Antibody Fv design against a Marinimicrobia translation elongation factor-like protein

Target sequence: MKEEEIGYVSNFMGNISVVIIEMTSGTLETGDTVHFKGRTTDFSETVSSMQIDHESVDKVKKNDSLGLKVKNKVRKRDKVYKVVD

Starting Fv: VH: EVQLVESGPALVKPTQTLTLTCSFSGFSLSSDGVVVSWIRQPPGKALEWLALIAVNPILDYITYSSSLKTRLTISKDTSKSQVVLTMTNMDPVDTATYYCARVVINTEEKLGYIDLWGRGTLVTVSS VL: QPVLTQPPSASGTPGQRVTISCSGSSSIIGKGSVSWYQQVPGTAPKLLIYGGSKRASGVPDRFSGSKSATSASLAISGLQSEDEADYYCAALGIETILYLVFGGGTKLTVL

Computed backbone of the complex, before any changes:
Amino acid sequence: MKEEEIGYVSNFMGNISVVIIEMTSGTLETGDTVHFKGRTTDFSETVSSMQIDHESVDKVKKNDSLGLKVKNKVRKRDKVYKVVD
Amino acid sequence: EVQLVESGPALVKPTQTLTLTCSFSGFSLSSDGVVVSWIRQPPGKALEWLALIAVNPILDYITYSSSLKTRLTISKDTSKSQVVLTMTNMDPVDTATYYCARVVINTEEKLGYIDLWGRGTLVTVSS
Amino acid sequence: QPVLTQPPSASGTPGQRVTISCSGSSSIIGKGSVSWYQQVPGTAPKLLIYGGSKRASGVPDRFSGSKSATSASLAISGLQSEDEADYYCAALGIETILYLVFGGGTKLTVL
Repeated sequence: MKEEEIGYVSNFMGNISVVIIEMTSGTLETGDTVHFKGRTTDFSETVSSMQIDHESVDKVKKNDSLGLKVKNKVRKRDKVYKVVD
Repeated sequence: EVQLVESGPALVKPTQTLTLTCSFSGFSLSSDGVVVSWIRQPPGKALEWLALIAVNPILDYITYSSSLKTRLTISKDTSKSQVVLTMTNMDPVDTATYYCARVVINTEEKLGYIDLWGRGTLVTVSS
Repeated sequence: QPVLTQPPSASGTPGQRVTISCSGSSSIIGKGSVSWYQQVPGTAPKLLIYGGSKRASGVPDRFSGSKSATSASLAISGLQSEDEADYYCAALGIETILYLVFGGGTKLTVL
């Protein structure tokens, strides 16, 4: 399984389970698989919906800040990888 | 005492843009996890959800009713403890009482509900 | 678009038990969060039931709620004349995006 580092977690809205990701490299699309990794974090999720600047989007790129709904908790500064085959 | 108060024009003309403000007292938007929603009710008809904002210092989370999405914008002003809804291209069918509401959400416990409603403000759209 | 379906009306006599149904998909009702609101004509709605079955503070025990995968129910036992109001079910979708949907409402008449 190959992965690209694409960004990091800047915040997590715990009540609604939304992570805020800062993109530092590459792109991410709806349907991609992301892998969150940190000291206490290690899980993957399929990207189901994303928001930039309060708008739903299908694709994001370097320097975007996005909101993504997730099933598991993350922590600030956790790294985000895109799974590439 | 926690209150939500809607304010805005009672009368707008067709095609005009409606701006509604939800003001909070006894509660701050700077608190983490605050969720506010707008709901409307045409006279004699059912409640209809419009929009929701979950407030965050870095990036708010916002959703809209899919049928009205192109006409709606929701935003916050934390310095004034306000949430603002803008609705473009008003039409007589948009005549309704508009409510703002506080939403309690805890996805771990699978809970989501409105715990506090504003008293509502009637907006009439007529030429 | 998600839909919650309620009967448009219900009725009972004082002291009876009345139930109001709310049906929808399993993604809305089963996996979402169901709540019930009472609206006395001319007033804002108020919360009765949340989480499918939990009573809001100050709501009498004669109000109760239940839900299954595709249906939710509000029951009012010991019906009283002041229970005459409109009743709305609602569901908050929490899985992929946050959204709120209301049923069409049920007008309860106390005979």

All structures and binding effects described here are computed, and none has been measured. Numbering runs sequentially along each chain, with HC and LC marking the antibody's heavy and light chains; unprefixed residues belong to the target.

1. The first variant is HC I105Q in CDR-H3, where the isoleucine rests against I16 in a target loop. It ranks far worse than the starting design, which remains the baseline. No reliable pose emerges, perhaps because a polar amide is a poor partner for the hydrocarbon side chain of I16.

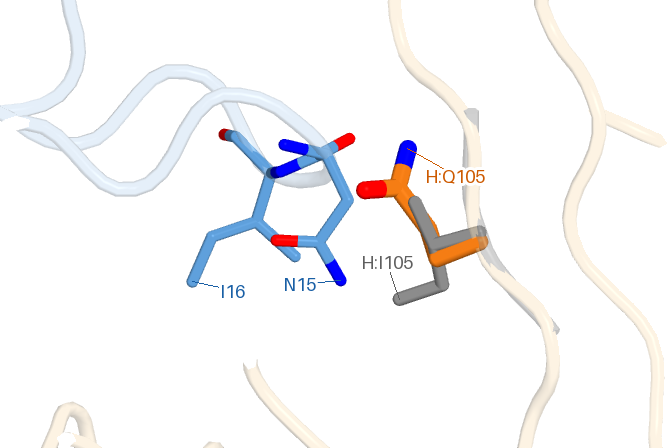
HC I105Q near N15 and I16, with the old side chain gray, the new one orange and the target's residues blue. These views use one predicted model apiece and draw its polar contacts as dashes; the text follows the consensus of the predictions, so the two can differ.

2. HC N56S and HC I105T are made together. In CDR-H2, HC N56 hydrogen-bonds to N11 and touches M13, while HC I105 meets I16. The pair ranks worse, and its placement is uncertain. Serine may be too short to reach N11 and threonine too polar for I16, but the effects cannot be separated.

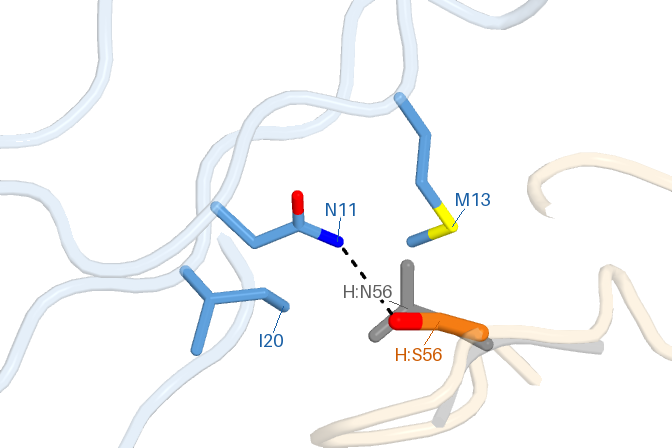
HC N56S with N11, M13 and I20.

3. HC T107W changes a CDR-H3 threonine that hydrogen-bonds to S17 and the N15 backbone and touches I16. The ranking is about unchanged, so the baseline stays. Tryptophan keeps the backbone-to-backbone bond with N15 and lies against S17 and K71. That added surface may just offset the loss of threonine's other bonds and its I16 contact.

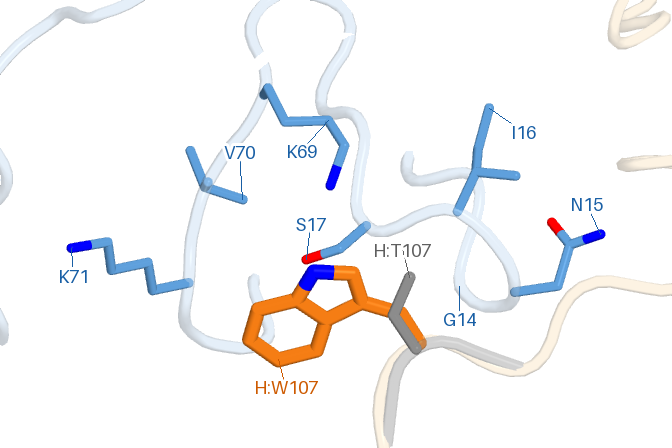
HC T107W beside N15, I16, S17 and K71.

4. HC T107Y replaces the same threonine, with its links to N15, I16 and S17. This variant ranks better and becomes the baseline. Tyrosine keeps the backbone bond to N15 and contacts I16, S17 and K71. Its smaller ring probably fits this loop more comfortably than tryptophan while still reaching the lysine.

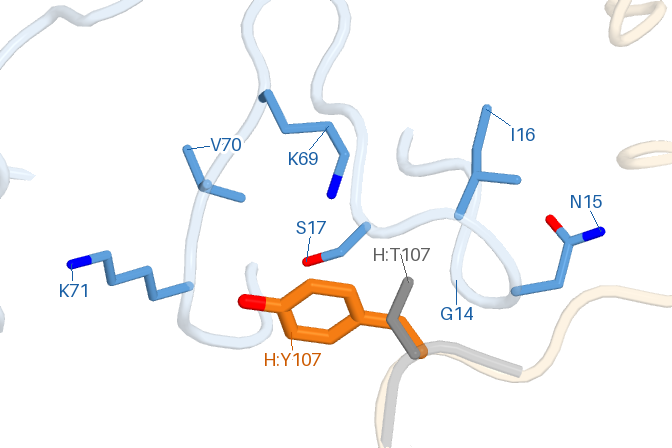
HC T107Y beside N15, I16, S17 and K71.

5. HC A54F enlarges a CDR-H2 residue that only grazes M13 and I16. The result ranks far worse, with no dependable model of the complex. Although both neighbors are hydrophobic, there is probably too little room for a phenyl ring.

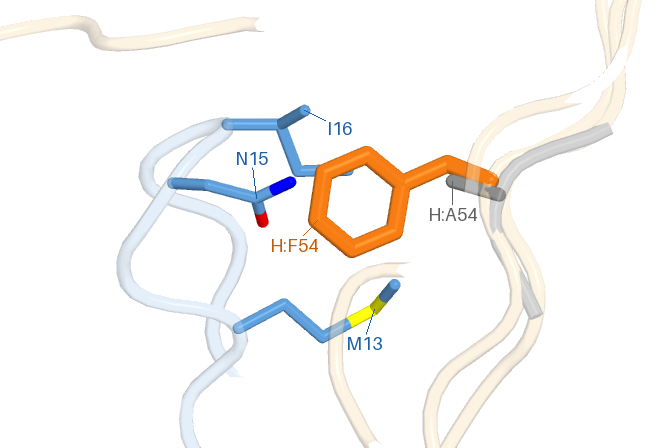
HC A54F overlaid on the baseline pose, with M13, N15 and I16.

6. In CDR-H1, HC G33N adds a side chain to a glycine whose backbone hydrogen-bonds to N15. It ranks level with the baseline and is not kept. The bond survives, the asparagine leans on N15, and HC Y61 picks up a contact with M13, apparently to little benefit.

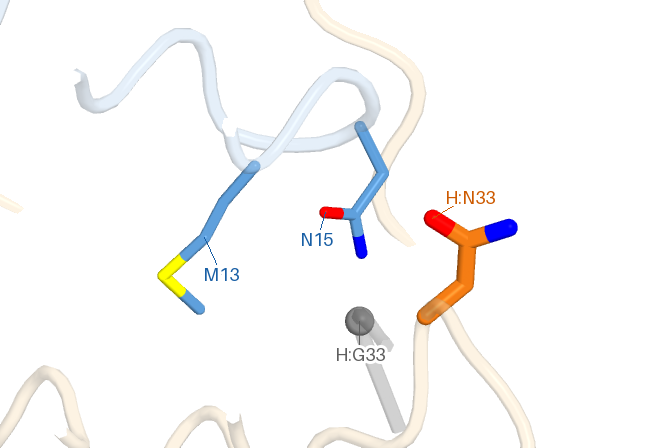
HC G33N with M13 and N15.

7. HC N56L swaps out the asparagine that bonds to N11 and, in the current baseline, touches M13 and I20. It ranks far worse and cannot be placed with confidence. Leucine is similar in size but has no hydrogen-bonding side chain, which suggests that the link to N11 matters more than extra hydrophobic surface.

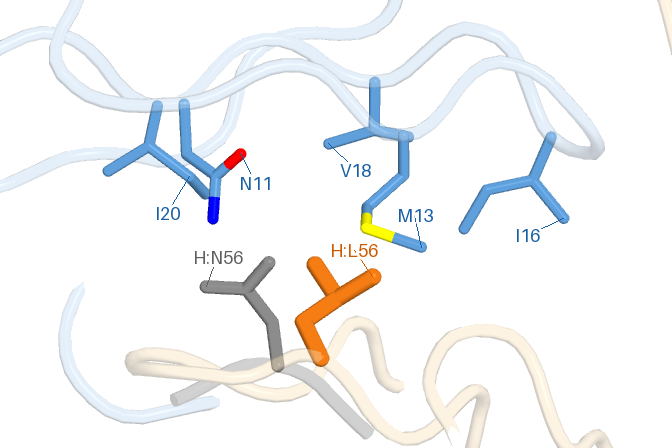
HC N56L among N11, M13, V18 and I20.

8. Next is HC Y61W in CDR-H2, where the tyrosine sits against I16, V18 and Q51. The swap ranks better and is carried forward. Tryptophan holds those contacts and extends to S49, M50 and G67 on the target's strands. Glycine has no side chain, so G67 plausibly leaves a shallow space that the broad indole can cover.

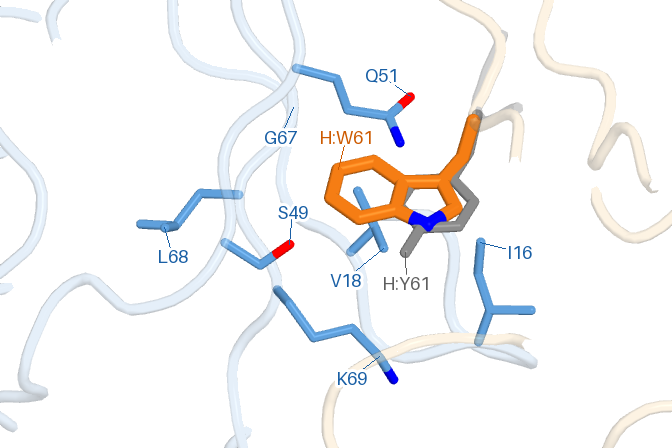
HC Y61W with I16, V18, S49, Q51 and G67.

9. HC W61M puts a flexible chain in place of the ring spanning I16, V18, S49, M50, Q51 and G67. This ranks far worse, and the pose becomes unreliable. Hydrophobicity alone seems insufficient, as methionine lacks the flat, rigid face of tyrosine or tryptophan.

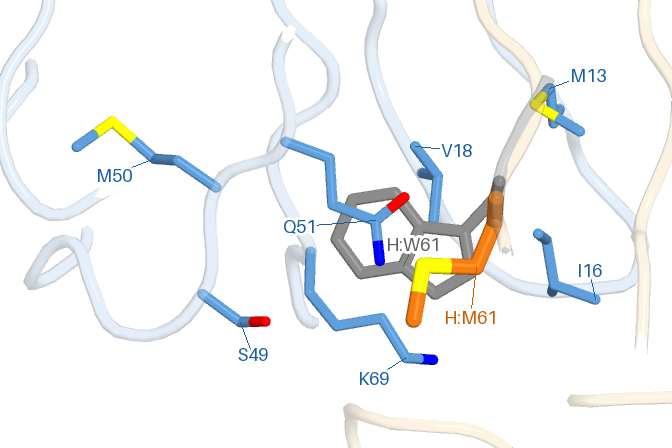
HC W61M overlaid on the baseline pose, with I16, V18, S49, M50 and Q51.

10. HC W61S sets a small polar residue over that same patch. It also ranks far worse, without a trustworthy pose. Serine would leave most of the patch uncovered, again pointing to a need for a large aromatic group.

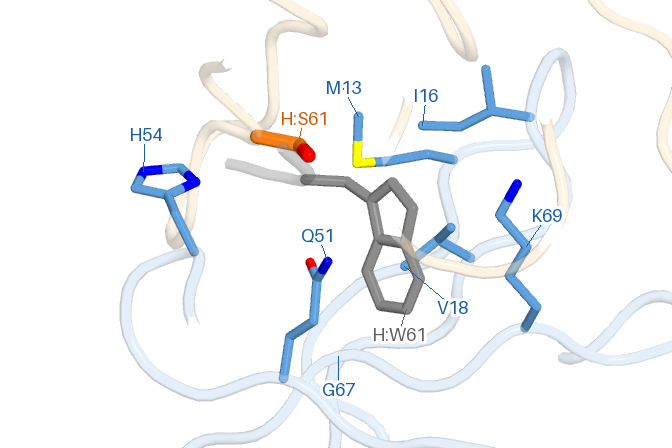
HC W61S with I16, V18, Q51 and G67.

11. HC Y107N replaces the tyrosine that bonds to the N15 backbone and lies along S17 and K71. The variant ranks worse, so tyrosine stays. Asparagine retains the backbone bond, touches I16 and S17, and hydrogen-bonds to K69, but no longer meets K71. An exposed polar bond is probably worth less here than a ring against that lysine.

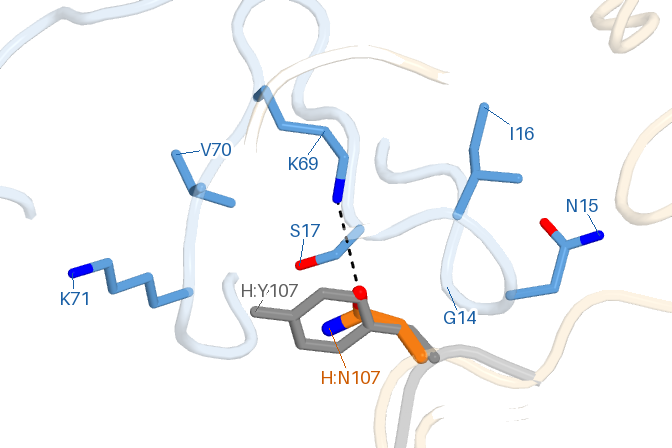
HC Y107N with N15, S17, K69 and K71.

12. HC V35R alters a CDR-H1 valine that just brushes N15. It ranks far worse than the baseline. No credible pose is found; a long, charged side chain may crowd the target loop or disturb the antibody's own packing.

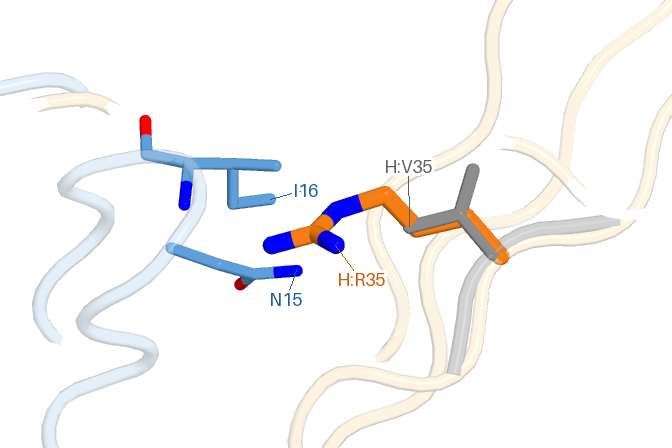
HC V35R overlaid on the baseline pose, near N15 and I16.

13. HC I58V and HC D60S come together in CDR-H2. The isoleucine covers S10, N11 and I20, and the aspartate hydrogen-bonds to H54. This combination ranks worse and is dropped. Valine only skims N11, serine touches H54 and bonds to it through its backbone, and HC N56 loses its bond to N11. A looser hold around N11 is a likely cause, though neither swap is tested alone.

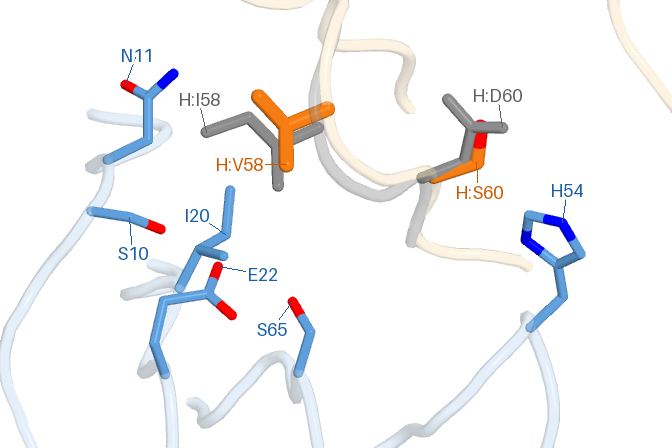
HC I58V and HC D60S with S10, N11, I20 and H54.

14. LC L98Y changes a CDR-L3 leucine in contact with I16. It ranks about the same, and leucine is retained. Tyrosine hydrogen-bonds to the I16 backbone and touches I16 and K69, while HC Y107 also gains contact with K69. The contacts do not explain why these additions bring no gain.

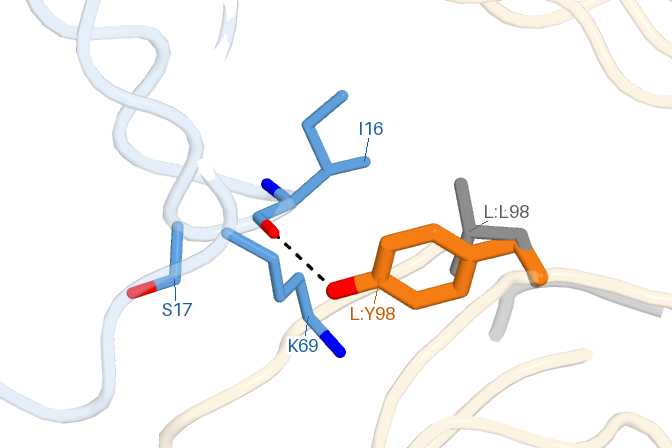
LC L98Y with I16, S17 and K69.

15. HC V35I is combined with LC T96D. The valine lightly touches N15, and the CDR-L3 threonine makes only glancing contact with S49 and K69. Together they rank better, and both enter the baseline. Isoleucine grazes N15 and I16, while aspartate hydrogen-bonds to S49. That bond, a negative charge near K69 or a slightly snugger fit at the loop could each help, so neither swap gets the credit alone.

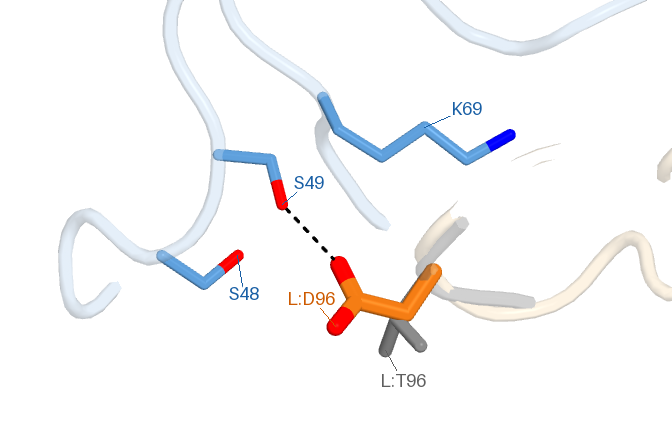
LC T96D with S48, S49 and K69.

16. HC L59Y replaces a CDR-H2 leucine nestled against I20, S65 and L66. The variant ranks far worse and is discarded. Tyrosine touches I20, L66 and G67 and hydrogen-bonds to the backbone of Q51, I52 and D53. However, HC I58 loses S10 and I20, and HC D60 now bonds to H54 through its backbone instead. The ring seems to gain its contacts by displacing its neighbors.

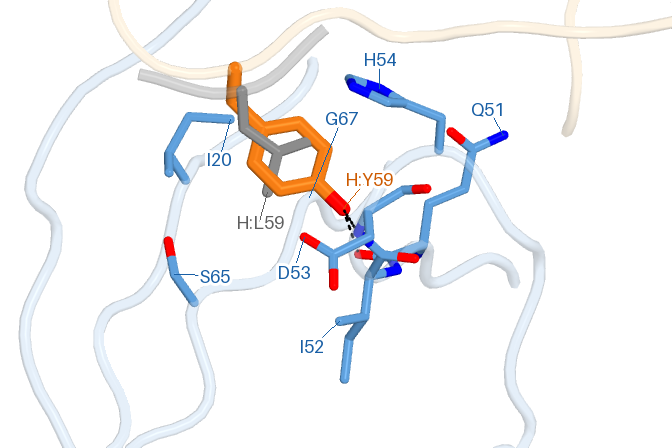
HC L59Y with I20, Q51, I52, D53, S65 and G67.

The best design carries HC V35I, HC Y61W, HC T107Y and LC T96D. It ranks far better than the start, and its interface is predicted with confidence.

Final Fv: VH: EVQLVESGPALVKPTQTLTLTCSFSGFSLSSDGVIVSWIRQPPGKALEWLALIAVNPILDWITYSSSLKTRLTISKDTSKSQVVLTMTNMDPVDTATYYCARVVINYEEKLGYIDLWGRGTLVTVSS VL: QPVLTQPPSASGTPGQRVTISCSGSSSIIGKGSVSWYQQVPGTAPKLLIYGGSKRASGVPDRFSGSKSATSASLAISGLQSEDEADYYCAALGIEDILYLVFGGGTKLTVL

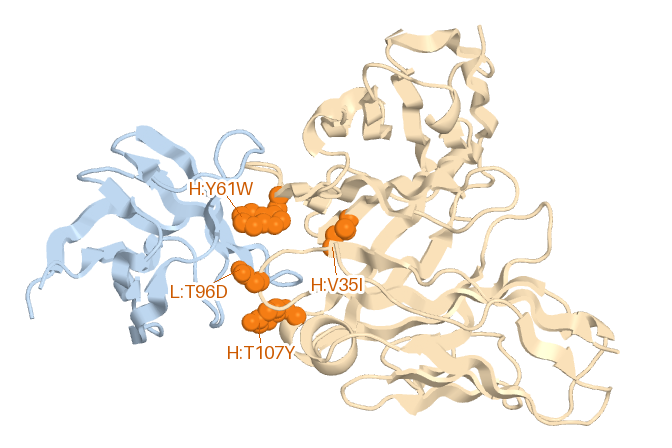
The final complex, with the target pale blue, the binder pale orange and the side chains that differ from the start as orange spheres.

The predictions favor a broad aromatic side chain at HC 61, best of all tryptophan, over I16, V18 and the strands carrying Q51 and G67. At HC 107 they favor tyrosine, reaching K71 while its backbone pairs with N15. I16 appears to want hydrophobic company, notably HC I105, whereas N11 suits the amide of HC N56. The aliphatic HC I58 and HC L59 cover I20, and HC D60 bonds to H54. LC D96 near S49 and HC I35 are supported only as a pair.

The swaps to avoid, on these predictions, are polar residues at HC 105, non-aromatic ones at HC 61, leucine at HC 56, and bulky side chains at HC 35, 54 or 59. Added hydrogen bonds do not by themselves improve predicted binding, especially when they come at the expense of existing packing.